# Nanobody substitutions against an LprI domain protein

The target was the lysozyme inhibitor LprI N-terminal domain-containing protein from Paracoccus sp. SM22M-07.

Target sequence: MLPMLVKPALSQVQCPLPSMAECAIAFGTFSSQMSIDYCVSYLDHEYRNSIIEYVQCVDVDPSLSNAQKDRDTQYAISVYNQSIELFACRLRGDPIC

Starting nanobody, numbered sequentially along the chain: QVQLQESGGGLVQAGGSLRLSCAASGSISIFKDMGWYRQAPGKEREFVAAISRGGSTNYADSVKGRFTISRDNAKNTVYLQMNSLKPEDTAVYYCAVSLYRGDPPVYWGQGTQVTVSS

Co-folded model of the target and the binder:
């Protein structure tokens, strides 16, 4: 019997989820148009790509069932969308997001 | 950054029609809402119409039934079909993008002039 084939912590396909985007969650309003433009570009390129890379990593993880892969993928998408919502909230200057 | 390029403005007689286009480029995927605003001389800029990425539309009362907004997501382009034009529709028309419906626009186009003669 090969009981160690499903060791999740030692699998080479362990996928760290990116945290929420720093420019979206930082305190205070944006200080300049340049900082807004940076956050737009970051969210649409580097950050989006990090979420895509996570989803691709999850997709090839042999230790995950199809149901687990789907849940992890949907969670990553929700984290991305939440970063966008926090960015919008920060742009509006809302006191509570 | 987002660049917005308007086209299709011009001079038209009252009762006529005109179709505006706005092509978006750059960091566009996060902007769920695109729309049109207008500003007549001596007046504040006012909302005209908006459309979400999913196709849901919203119109100012003054243009309902005469104007139709549509979008082509593959081309990142929004259109405003303006029918039954009136002299009071004369304005500079601006394309704009917002993160979500109801949010203030983040980026604006340069504007295109629409002039409706009697």

All structures and binding effects described here came from a prediction model, not from laboratory measurement.

## CDR1 and CDR3 against the target helices

With S29T and S52T in place, the binder was predicted to outbind the starting design. In CDR1, S29 had hydrogen bonded to target D44 and R48. Threonine retained a hydroxyl and the bonding to D44, including through the backbone, but lost R48. Position 52, in CDR2, made no steady contact before or after, so the contacts did not explain the gain. This variant became the reference, the best design so far and the base for further substitutions.

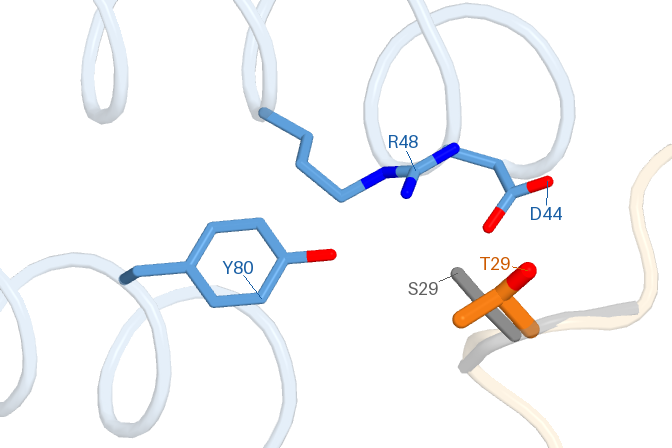
S29T near target D44, R48 and Y80, with the old side chain gray, the new one orange and target residues blue. Throughout, dashed lines are the polar contacts of just the one model drawn; the discussion ignores those that don't recur across predictions.

By the model's reckoning, the L99T, Y107L variant was a far weaker binder than the reference, with no reliable pose. In CDR3, L99 had packed against target F87 and A88, while Y107 had hydrogen bonded to D37 and rested on V40. Threonine brought polarity to a greasy patch and leucine lacked tyrosine's hydroxyl, so either could have been responsible.

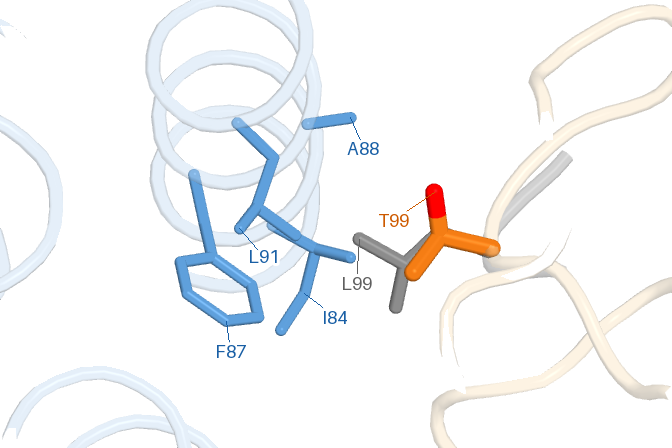
L99T laid onto the earlier pose, near target I84, F87, A88 and L91.

Applied together, S27K and I30S were predicted to be highly detrimental to binding, and the model could not place the binder confidently. S27 had lain against target D44, and I30 had packed on V40, L43, D44 and I84. A small polar serine would probably leave that largely hydrophobic surface uncovered, though the long lysine may also have contributed.

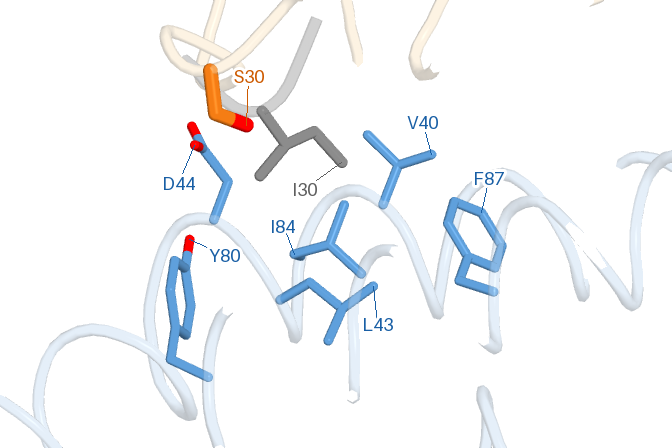
I30S laid onto the earlier pose, near target V40, L43, D44, Y80, I84 and F87.

Computational scoring placed I30N with D103V far below the reference, again without a dependable pose. Asparagine put a polar amide where I30 had met hydrophobic side chains. Valine removed the charge behind the salt bridge between CDR3's D103 and target R92. Both were plausible costs.

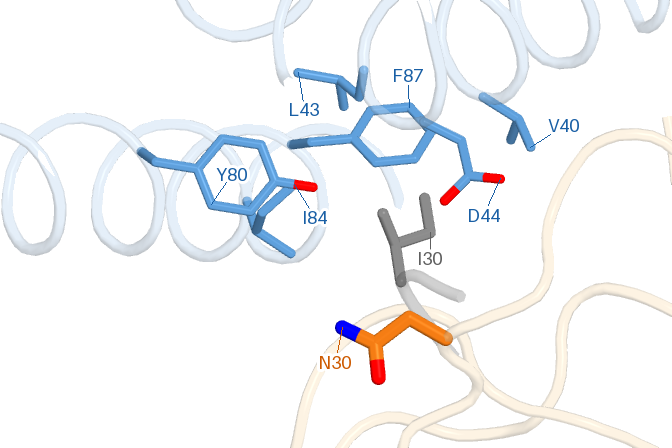
I30N laid onto the earlier pose, near target V40, L43, D44, Y80, I84 and F87.

## Around target D44 and A88

With T29S and L99V, the binder appeared in the model to outbind the reference. The restored serine still hydrogen bonded to target D44, although the backbone bond dropped out. V99 packed on F87 and A88 as leucine had, and the binder's Y100 lost touch with target I84. A smaller hydrophobe seemed sufficient at 99, but no new contact accounted for the gain. This became the reference, with T52 retained.

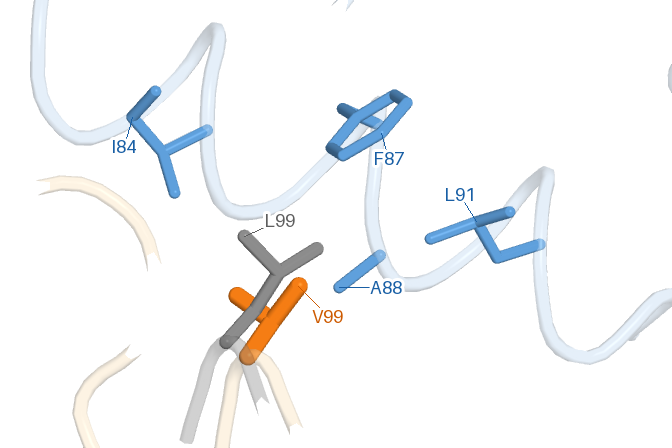
L99V near target I84, F87, A88 and L91.

The S29D, P104S variant was reckoned a much weaker binder by the model, which found no convincing pose. Aspartate put a negative charge where S29 had hydrogen bonded to target D44, inviting repulsion. Serine replaced the CDR3 proline that had packed on target R92, and may also have loosened the loop.

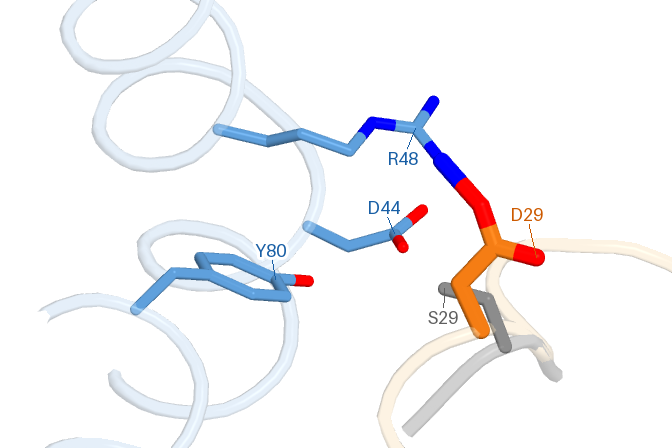
S29D near target D44, R48 and Y80.

S27T with Y100H was predicted to harm binding severely. S27 had hydrogen bonded to target D44 and packed against it, whereas T27 packed on V40 and D44 without that bond. Y100 had rested on target E85 and A88. Histidine kept the E85 packing and added a hydrogen bond there, but lost A88, while the binder's I30 lost F87. The new polar contact may have been a poor trade for the lost packing.

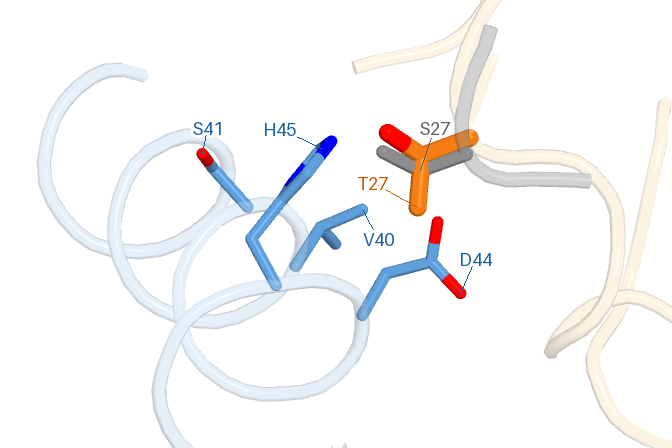
S27T near target V40, S41, D44 and H45.

## The CDR3 contact with target R92

Modelled binding for Y100F with D103G fell far below that of the reference, and no trustworthy pose emerged. Phenylalanine kept the ring that had lain on target E85 and A88, minus its hydroxyl. Glycine removed both the packing and the salt bridge that D103 had made with R92, and probably made CDR3 more flexible.

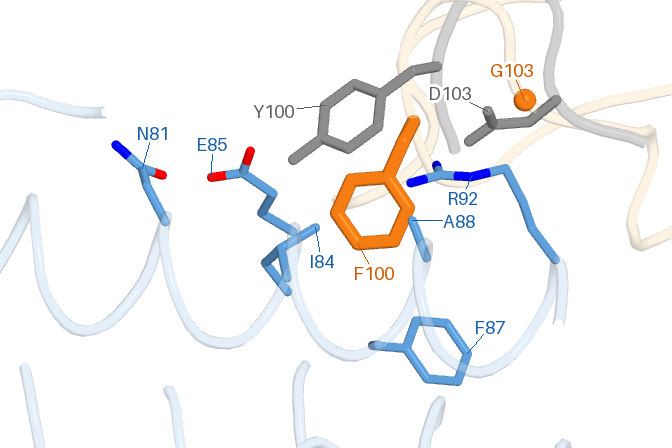
Y100F and D103G laid onto the earlier pose, near target N81, I84, E85, F87, A88 and R92.

With I30L and D103E, the binder was predicted to underperform the reference badly, and its placement was uncertain. Both substitutions were conservative. Leucine changed the branching of a side chain that had fitted against target V40, L43, D44, I84 and F87, and glutamate lengthened the acid paired with R92. At one site or both, shape seemed to matter as well as chemical class.

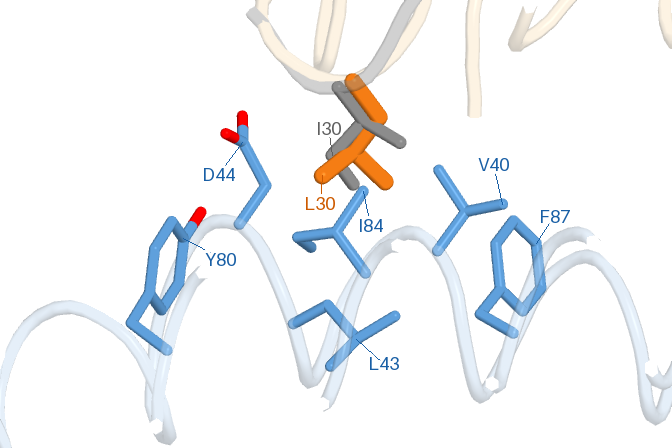
I30L near target V40, L43, D44, Y80, I84 and F87.

By the model's estimate, the F31Y, D103A variant bound far more weakly and had no well-defined pose. F31 in CDR1 had packed on target V40, and tyrosine added a polar group near that nonpolar contact. Alanine could not pair with R92, which might have been damaging enough by itself.

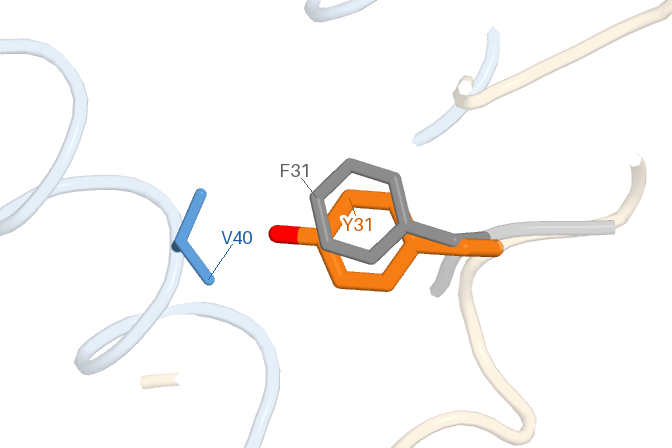
F31Y laid onto the earlier pose, near target V40.

Applied to this binder, V99M and D103P were predicted to be strongly detrimental, leaving no credible pose. Methionine was hydrophobic, like the valine and leucine that had sat on target F87 and A88, but longer and more flexible. Proline removed the charge facing R92 and constrained the backbone, so methionine could not be judged separately.

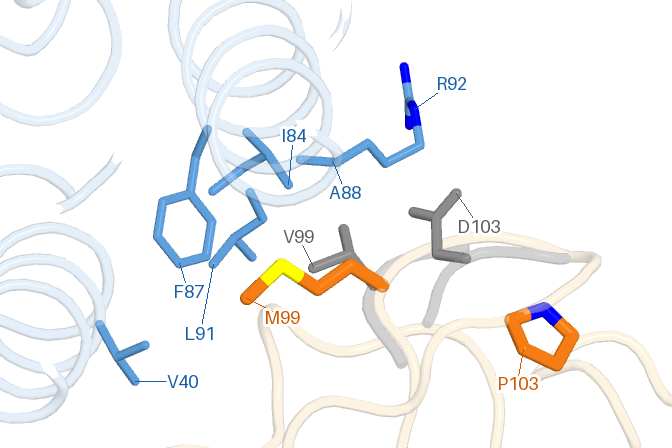
V99M and D103P laid onto the earlier pose, near target V40, I84, F87, A88, L91 and R92.

## CDR1 and the aromatic side chains

Computational scoring put K32Q with D33E above the reference. Neither CDR1 position touched the target steadily, before or after. Elsewhere, the binder's S29 regained its backbone hydrogen bond to target D44, while Q1 stopped packing on D37 and I30 on D44. The loop may have settled differently, or losing a positive charge may have helped, but the contacts gave no firm explanation. Both substitutions were carried forward in the new reference.

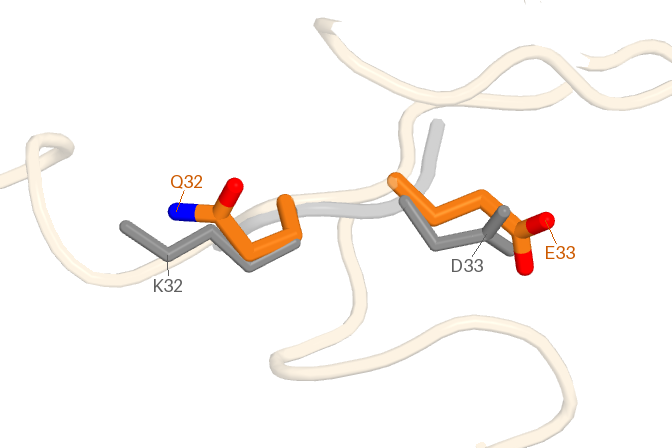
K32Q and D33E, with no target residue close enough to be drawn.

With S29P and D103F, the binder appeared to fall well short of the reference in the prediction, which gave no settled pose. Proline had neither a hydroxyl nor a backbone NH, so it could not bond to target D44 as S29 had. Phenylalanine put a bulky neutral ring in place of the salt bridge to R92.

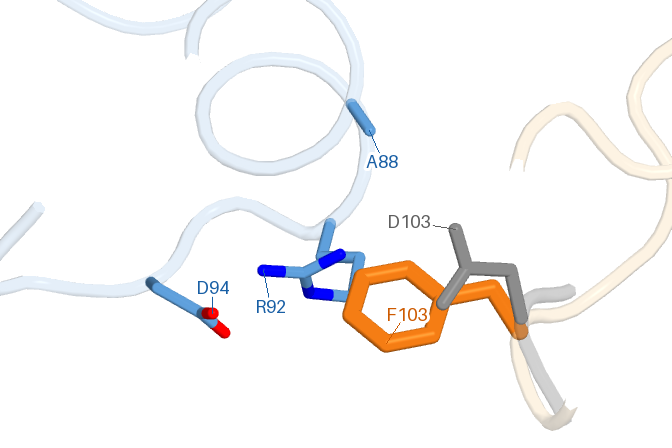
D103F laid onto the earlier pose, near target A88, R92 and D94.

The model rated the F31L, Y100F variant a far weaker binder and could not dock it with confidence. Leucine offered target V40 a smaller, nonaromatic surface than F31 had. In this reference Y100 hydrogen bonded to the backbone of target E85, besides packing on E85 and A88, and losing its hydroxyl probably cost that bond.

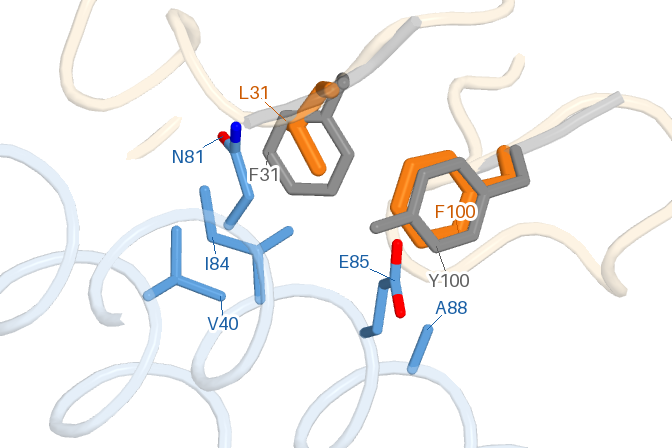
Y100F and F31L near target V40, N81, I84, E85 and A88.

S29A and F31Y together were predicted to be very damaging to binding, with no reliable pose. Alanine lacked the hydroxyl that S29 had offered target D44, while tyrosine added one to the ring on V40. F31Y had now fared poorly with different partners, which made it suspect without isolating it.

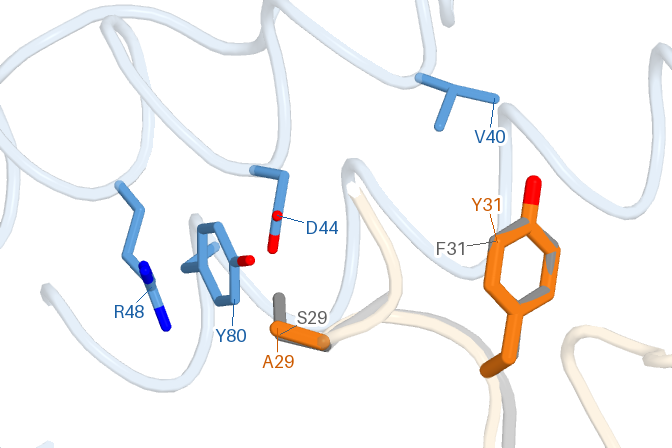
S29A and F31Y near target V40, D44, R48 and Y80.

The computed ranking placed G26R with S27K far below the reference. G26 in CDR1 had only grazed target D44, and arginine formed a salt bridge with it. However, S27 had packed on V40 and D44, whereas lysine hardly reached D44, and the binder's I28 took up those contacts. This suggested a shifted loop, for which the new ion pair did not compensate.

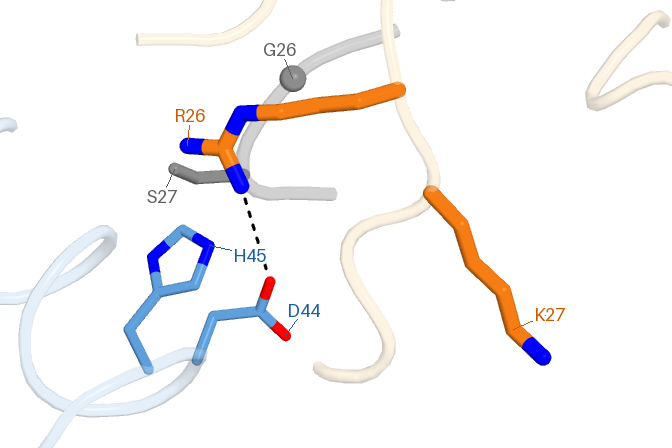
S27K and G26R near target D44 and H45, with the old binder laid onto the new pose.

With Y100F and Y107T, the binder was predicted to underperform the reference by a wide margin, and its pose was unresolved. Position 100 again lost the hydroxyl that probably bonded to the backbone of target E85. Y107 had hydrogen bonded to D37 and packed on D37 and V40, and threonine, despite its own hydroxyl, was likely too short to do the same.

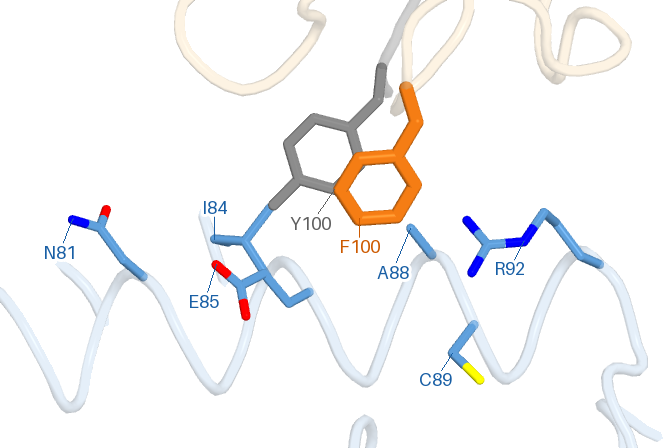
Y100F laid onto the earlier pose, near target N81, I84, E85, A88, C89 and R92.

## What the target wants from a binder

The best design overall was the K32Q, D33E variant, which also carried S52T and L99V. It was predicted to bind far better than the start, with a confidently modelled interface.

Final sequence: QVQLQESGGGLVQAGGSLRLSCAASGSISIFQEMGWYRQAPGKEREFVAAITRGGSTNYADSVKGRFTISRDNAKNTVYLQMNSLKPEDTAVYYCAVSVYRGDPPVYWGQGTQVTVSS

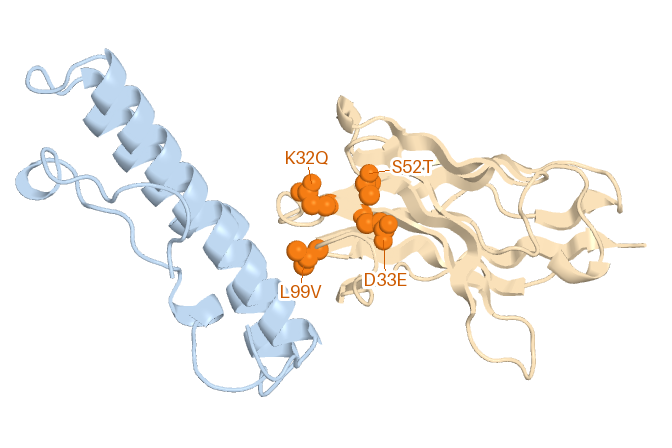
The final complex, with the target pale blue, the binder pale orange and side chains that differ from the start as orange spheres.

Substitutions always came in pairs, so preferences at single positions remained inferences. The predictions favored hydrophobic cover on the target's helices: isoleucine at binder position 30 against V40, L43, I84 and F87, phenylalanine at 31 against V40, and valine or leucine at 99 against F87 and A88.

Around that core, they favored serine at 27 and serine or threonine at 29 beside target D44, aspartate at 103 and proline at 104 against R92, and tyrosines at 100 and 107 to pack and hydrogen bond at E85 and D37, respectively.

The predictions argued against polar residues at 30, an acid at 29, long basic side chains at 26 and 27, and replacing the aromatic residues or D103, even conservatively. The variants with predicted gains preserved the chemistry of the main contacts or changed positions that made no steady contact with the target.